# Minibinder mutations against dephospho-CoA kinase

The target is bacterial dephospho-CoA kinase.

Target sequence: MVKWENYREKLEYLKKCFEEKECLSADVEVRLLLPGDEGFQLDRNVPYLLVRYYLDGDNYRERKIELFEYYLDKDIKELMSFLTALVKEFIAEVEQTEYGGG

Starting binder sequence: NEYSELRRAVEAKVGRPLTDGVTAEEKNQRGDTAVYIIRHLRPEADGQPRVIVGRARFENGRMVDLTASESLVADEAEARRLLLR

Predicted structure:
């Protein structure tokens, strides 16, 4: 199993970056969750990026992206750029399917 | 929870546990209805990775319209792209 604890400092830094970024849209919530965090929802000890796009009312789309050793070994700037791209791709997909193209 | 219910149902349908690979999970919530998708990359002993895609709708906490399929992919890099797409 991936020893996520070896990456704790990197993961905590990334978590703070996503919490402090007014990144993409008021309708989008992005959180990086570590095993043991309040609200951690996986039944395995793998950190993940939660991306939620709020629609009308109580409707939303959500994706959990598990972060494995391959990603955790990347340079911090490269990893942040990669994760940001994944978030943007998810947002574009949601907007295309919900609002008709984009 | 519904992710765990979907995983168990997919495991029953494909006849294999989803514990020996990597998983990406997606949820589309509409009022009291949610559509869940689970994608699971499974390394195979024969060297060809497999992606399992399971999908179900939950209405008032009840699972309906369960589908699950398993397909071969050319290599692990392609499997990872499909998992995180």
């Amino acid at each position: 199993m991936v020893k996520w604890e070896n990456y704790r400092e990197k993961l905590e830094y990334l978590k703070k970056c996503f919490e402090e970024k007014e990144c993409l849209s008021a309708d989008v919530e992005v959180r990086l969750l570590l095993p043991g965090d309040e609200g951690f929802q996986l039944d395995r000890n793998v950190p993940y990026l939660l991306v939620r796009y709020y629609l009308d009312g109580d409707n939303y789309r959500e994706r959990k992206i598990e972060l494995f050793e391959y990603y955790l070994d990347k340079d911090i700037k490269e990893l942040m750029s990669f994760l940001t791209a994944l978030v943007k791709e998810f947002i574009a997909e949601v907007e295309q399917t919900e609002y008709g193209g984009g | 929870n519904e992710y765990s219910e979907l995983r168990r149902a997919v495991e029953a349908k494909v006849g294999r546990p989803l514990t020996d690979g990597v998983t990406a999970e997606e949820k589309n919530q509409r009022g009291d209805t949610a559509v869940y998708i689970i994608r699971h990359l499974r390394p195979e002993a024969d060297g060809q990775p497999r992606v399992i895609v399971g999908r179900a709708r939950f209405e008032n906490g009840r699972m309906v319209d369960l589908t699950a399929s398993e397909s071969l992919v050319a290599d692990e890099a392609e499997a990872r792209r499909l998992l995180l797409r």

Binding outcomes here are computed from predicted structures, and neither is measured.

## The binder's first strand and first helix

Design 1 makes the mutations R7→K and R30→E in the starting binder, the initial reference, and is predicted to diminish binding. In the reference, binder R7 on the first helix forms a salt bridge with target D43, and binder R30 on the first strand forms one with target E98. The mutant cannot be placed reliably on the target. Glutamate at position 30 may repel E98, though the lysine could share the blame.

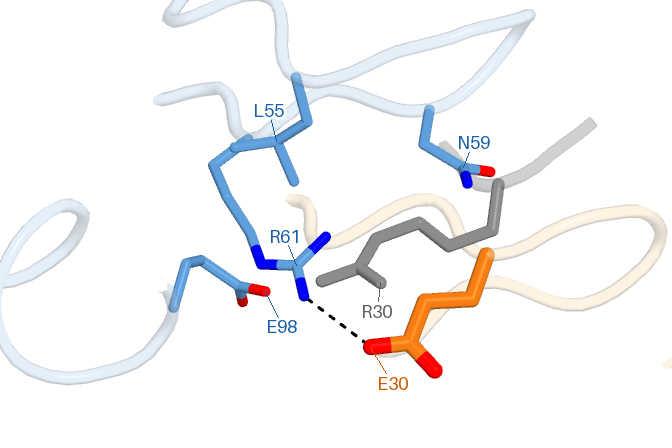
Binder R30→E with target N59, R61 and E98, showing the old side chain in gray, the new one in orange and target residues in blue. Dashes in these pictures mark polar contacts in a single prediction; only those that persist from model to model count as bonds in the text.

Design 2 pairs E26→R with R85→H, a combination predicted to be damaging. Binder E26 sits on the strand and makes salt bridges to target R61 and R63, whereas the binder's terminal R85 only grazes R63. No dependable complex emerges. Putting an arginine beside those target arginines is the likelier cause, although the mutations are not tested apart.

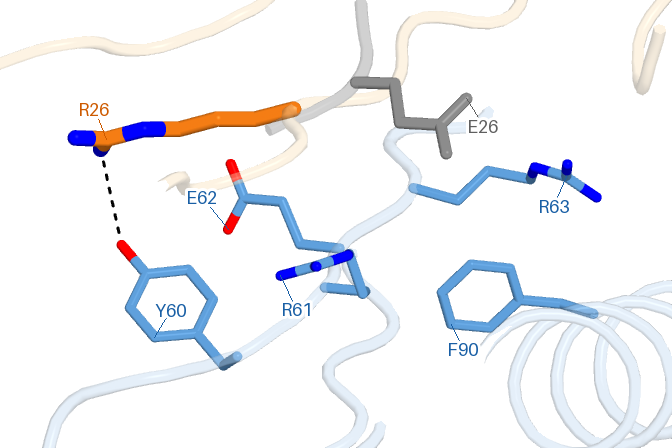
Binder E26→R with target R61, R63 and F90.

In design 3, E25→R and R30→K are predicted to diminish binding sharply. Binder E25 pairs its backbone with that of target K64, and binder R30 rests on target N59 while bridging to E98. The mutant's placement is uncertain. Arginine near K64 could bring charge repulsion, and the shorter lysine may reach E98 less well.

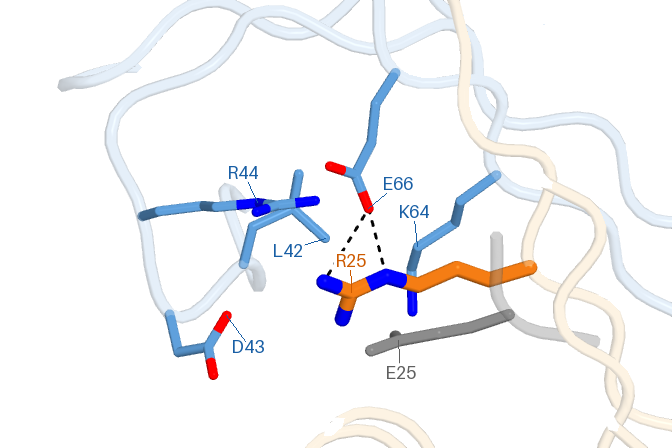
Binder E25→R near target R44, K64 and E66.

Design 4 carries N28→L and Q29→G and is predicted to be severely damaging. In the reference, binder N28 lies against target R61, and binder Q29 meets target Y60 through both packing and a backbone hydrogen bond. The new contacts cannot be read with confidence. Glycine removes a side chain and adds flexibility, which may loosen the strand, while leucine removes a polar group beside R61.

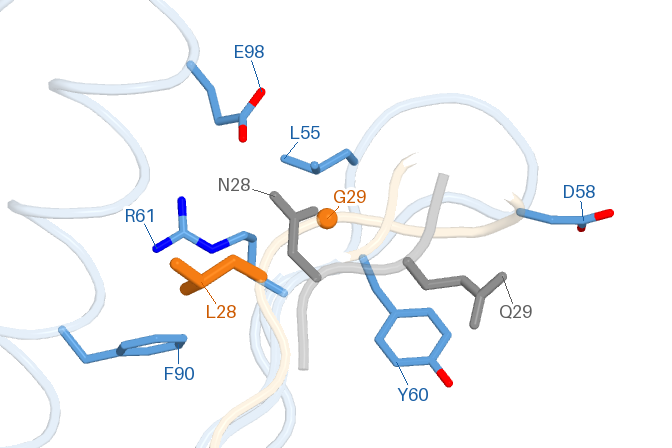
Binder N28→L and Q29→G, laid onto the reference pose, with target Y60 and R61.

Design 5 has the single mutation R30→Y, which is predicted to be tolerated, with binding about unchanged. The salt bridge to target E98 disappears, but tyrosine lies against E98, hydrogen-bonds to it and keeps the contact with target N59. Binder N28 also gains a hydrogen bond to target R61. A positive charge therefore seems dispensable at position 30. With no clear gain, the reference keeps its arginine.

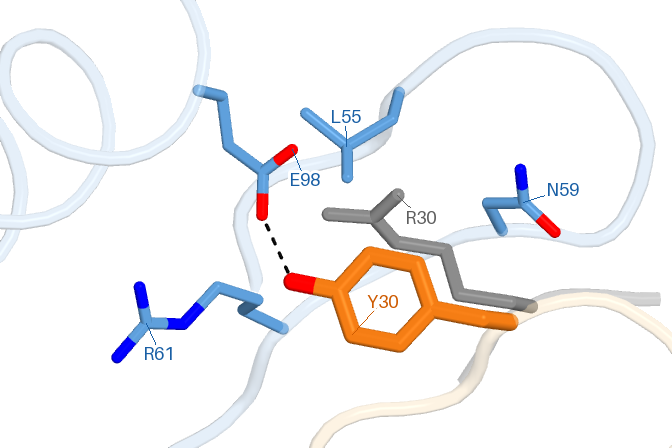
Binder R30→Y with target N59, R61 and E98.

With T23→L and E26→W, design 6 is predicted to diminish binding. Binder T23, early in the strand, hydrogen-bonds to target R44 and touches target E66. Leucine has no hydroxyl, and tryptophan cannot reproduce the salt bridges from binder E26 to target R61 and R63. Either loss could matter, and the mutant yields no trustworthy arrangement to distinguish them.

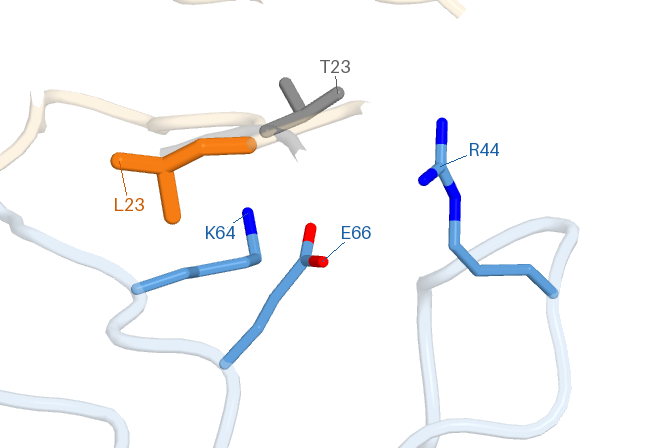
Binder T23→L, superimposed on the reference pose, with target R44, K64 and E66.

Design 7 introduces Q29→I alone, and the mutation is predicted to be damaging. The reference glutamine lies along target Y60, backbone paired to backbone, but the mutant has no well-defined position on the target. Isoleucine usually suits strands, so its branched shape or lack of a polar amide is a more plausible problem than backbone preference.

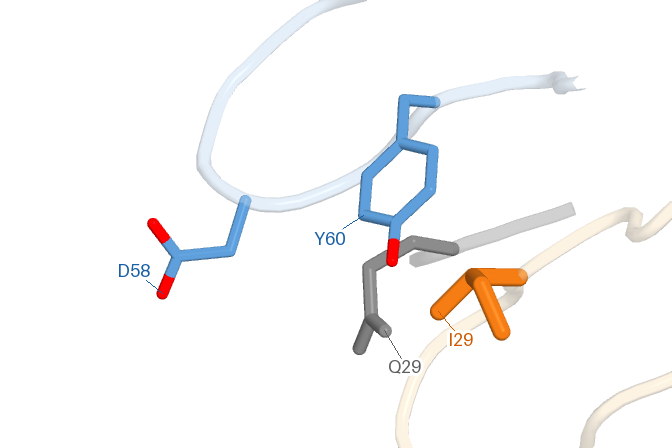
Binder Q29→I beside target D58 and Y60.

N28→M and Q29→W together make design 8, which is predicted to diminish binding. Both replace strand amides, which contact target R61 and Y60 respectively, with larger and more hydrophobic side chains. These may fit this fairly polar stretch poorly, but the modelled complex is too uncertain to show how.

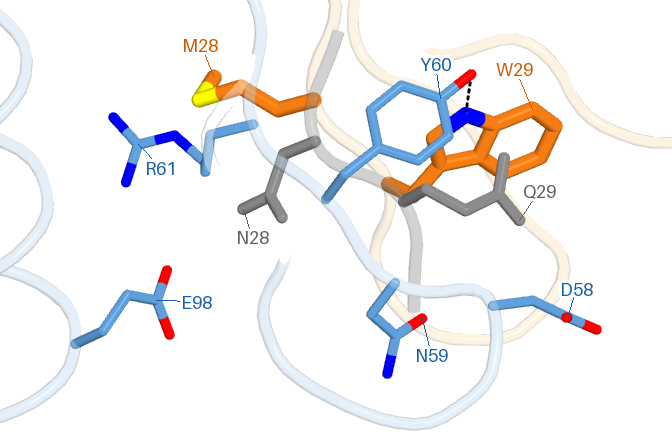
Binder N28→M and Q29→W with target N59, Y60 and R61.

Design 9, E26→P, is predicted to be strongly damaging. Proline removes the charge that pairs with target R61 and R63, and no convincing bound arrangement remains. It also lacks a backbone NH and restricts backbone angles. It may therefore distort the strand between binder E25 and K27, which hydrogen-bond to the backbones of target K64 and E62.

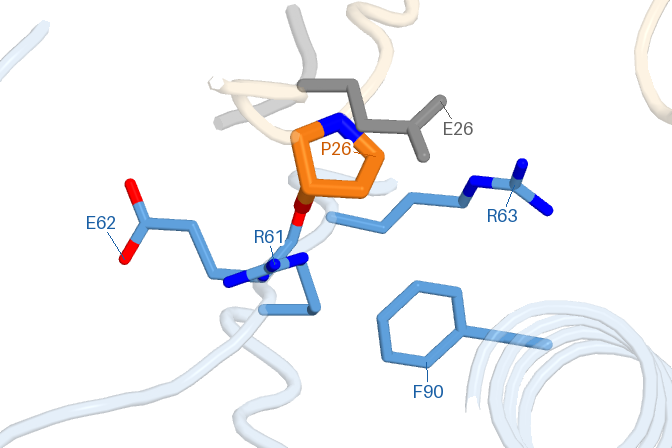
Binder E26→P with target R61, E62 and R63.

## Side chains along the paired strands

Design 10 combines A24→T with E25→D and is predicted to boost binding. Binder A24 only brushes target K64, whereas threonine packs against target I65. Aspartate at position 25 keeps the backbone bond to K64 and adds packing and a salt bridge there, despite lying near the like-charged target E66. Binder L84 gains a backbone hydrogen bond to target R63. Either mutation may contribute, and both pass into the new reference.

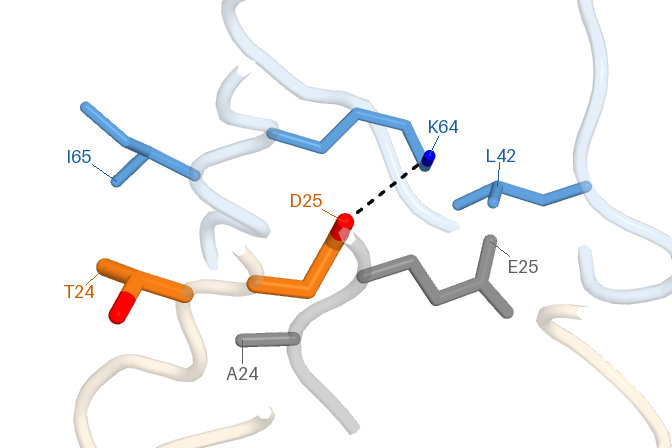
Binder A24→T and E25→D with target L42, K64 and I65.

In design 11, R30→S is predicted to diminish binding. Serine hydrogen-bonds to target R61, as does the backbone of binder Q29, but the arginine's contacts with target N59 and E98 are gone. Farther away, binder R7 stops packing against target R44, and binder T23 loses its backbone pairing with target E66. Given that tyrosine is tolerated, position 30 appears to need more reach than serine offers.

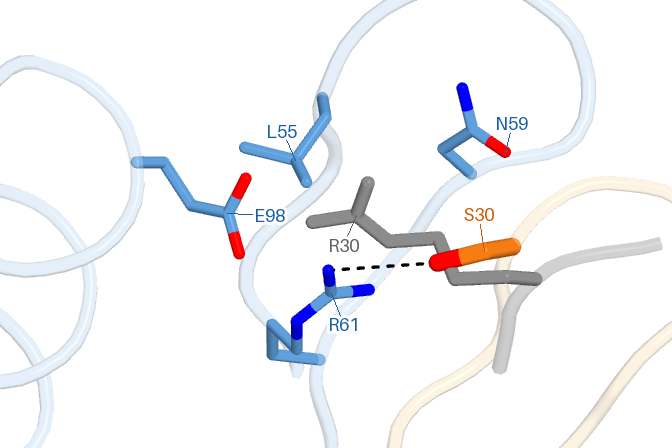
Binder R30→S with target N59, R61 and E98.

The mutations of design 12, N28→I and Q29→W, are predicted to be damaging. Isoleucine still contacts target R61, and tryptophan retains both the packing and the backbone bond with target Y60. The visible loss is next door, where binder R30 no longer rests on target N59. These small differences do not fully explain the result.

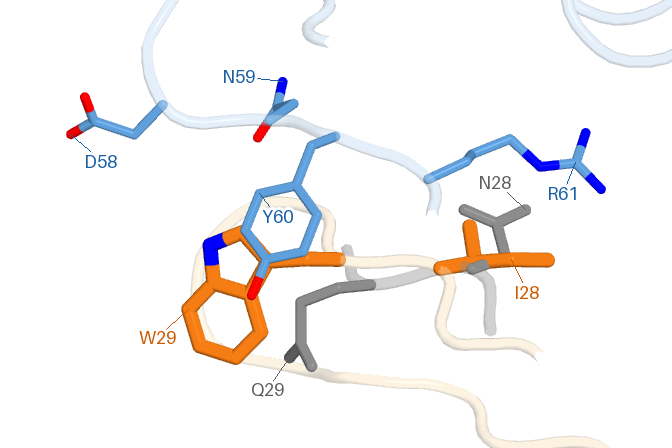
Binder N28→I and Q29→W with target N59, Y60 and R61.

## The loop, strand and first helix

Design 13 brings in V22→F and E76→D, which are predicted to be advantageous. In the loop before the strand, binder V22 touches target Y71, and phenylalanine spans both target F68 and Y71. Binder position 76, on the second helix, has no lasting target contact with either side chain. The added aromatic packing is thus the likelier explanation, though it is not isolated. Binder S4, P43 and L84 lose contacts with target D43, Y70 and R63, respectively. Both mutations join the reference.

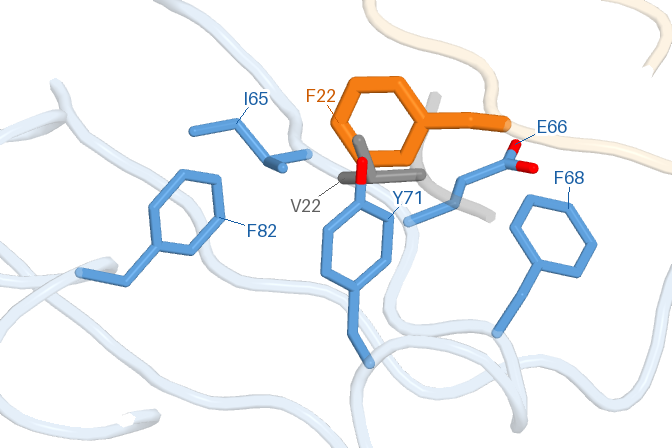
Binder V22→F with target F68, Y71 and F82.

Design 14 applies T23→L and E26→W to this reference and is predicted to diminish binding greatly. Leucine preserves the backbone bond and packing with target E66. Tryptophan settles against target R61, E62 and F90 but gives up the salt bridge to R63. Binder R30 and G31 lose contacts with target N59, and binder Y3 stops packing against target K64. The new packing apparently cannot make up for these losses, although leucine's role remains unresolved.

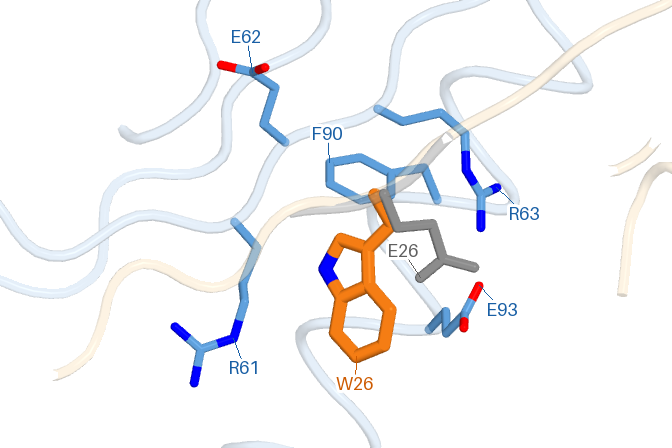
Binder E26→W with target R61, E62, R63 and F90.

Design 15 makes one mutation, D25→W, and it is predicted to boost binding. Tryptophan gives up the salt bridge with target K64 but keeps the packing and backbone bond, reaches target L42 and hydrogen-bonds to target E66. Binder Y3 gains contacts with target Q41, E62 and K64, while binder L18 loses its backbone bond to target R44. Covering more nonpolar surface and removing a negative charge near E66 probably outweigh the lost salt bridge. W25 is carried forward.

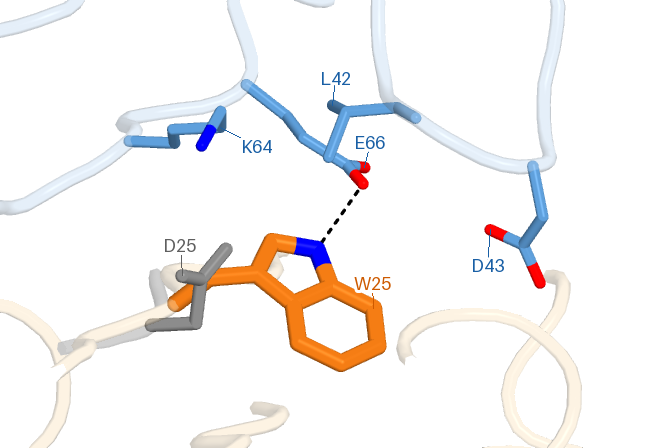
Binder D25→W with target L42, K64 and E66.

In design 16, S4→I plus Q29→W is predicted to be highly damaging. On the first helix, isoleucine touches target D43 as serine does. Tryptophan, however, only skims target D58, N59 and Y60, without glutamine's backbone bond to Y60. Elsewhere, binder R8 gains a salt bridge to target D43, binder R7 loses one to target E66, and binder F22 trades target F68 for Y71. Fraying at the strand's end is a plausible cause, but an effect of I4 cannot be excluded.

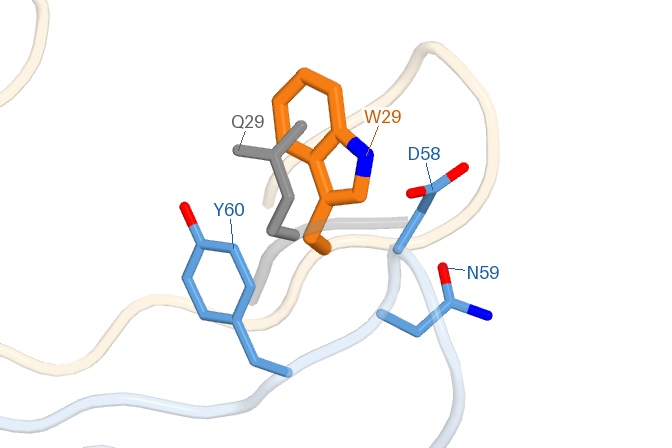
Binder Q29→W with target D58, N59 and Y60.

## The loop, strand and second helix

Design 17 joins D20→Y to L84→F, and the pair is predicted to be advantageous. Binder D20 in the loop makes no persistent contact, whereas tyrosine lies against target M1, V46 and F68 and hydrogen-bonds to target E69. On the second helix, binder F84 keeps leucine's contacts with target R63, F82 and L86 and extends to I65. Binder F22 also gains contact with target Y71. Both new rings plausibly bury more hydrophobic surface, and both enter the reference.

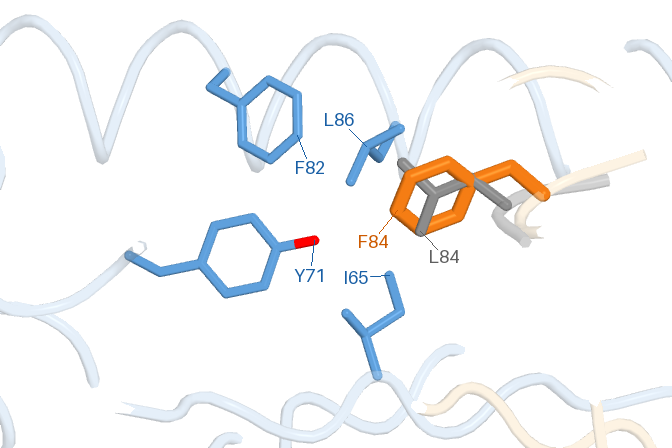
Binder L84→F with target I65, F82 and L86.

Design 18, with F22→I and E26→S, is predicted to diminish binding steeply. The binder shifts on the target. Isoleucine keeps target Y71 but exchanges F68 and Y70 for I65, L67 and F82, and serine scarcely reaches target R63, ending that salt bridge. Binder Y20 moves from target F68 to Y70, and binder W25 loses target L42. The missing ring, the missing charge or both could drive the shift, and the reference stays unchanged.

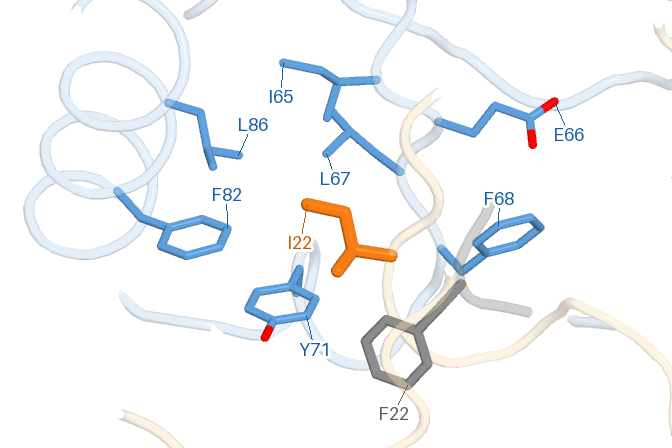
Binder F22→I with target I65, L67, F68, Y71 and F82.

## The whole interface

Design 17 is the best overall. Together, its mutations D20→Y, V22→F, A24→T, E25→W, E76→D and L84→F are predicted to boost binding greatly over the start, and its interface is modelled with confidence.

Final binder sequence: NEYSELRRAVEAKVGRPLTYGFTTWEKNQRGDTAVYIIRHLRPEADGQPRVIVGRARFENGRMVDLTASESLVADDAEARRLLFR

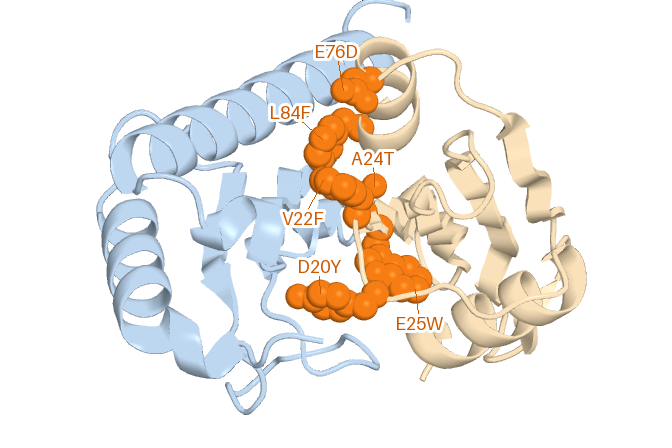
The final complex, with the target in pale blue, the binder in pale orange and side chains that differ from the start as orange spheres.

The predictions favor a binder strand whose positions 23, 25, 27 and 29 pair with the backbones of target E66, K64, E62 and Y60. Along its polar stretch, they favor glutamate at 26 facing target R63, the original amides at 28 and 29, and a long hydrogen-bonding side chain at 30, either arginine or tyrosine, that reaches target N59 and E98.

Aromatic side chains are favored where they extend existing packing or reach uncovered nonpolar surface. Binder W25 against target L42 and K64 is the clearest case. Binder Y20 and F22 around target F68, and binder F84 and the smaller T24 at target I65, are supported only by paired mutations. Binder Y3 and R7 add contacts from the first helix, including R7's salt bridges to target D43 and E66.

The predictions disfavor proline at binder position 26, isoleucine at 29 and serine at 30. Every design that replaces E26 or Q29 is predicted to diminish binding, often alongside another mutation, so these positions look like poor places to add hydrophobic bulk.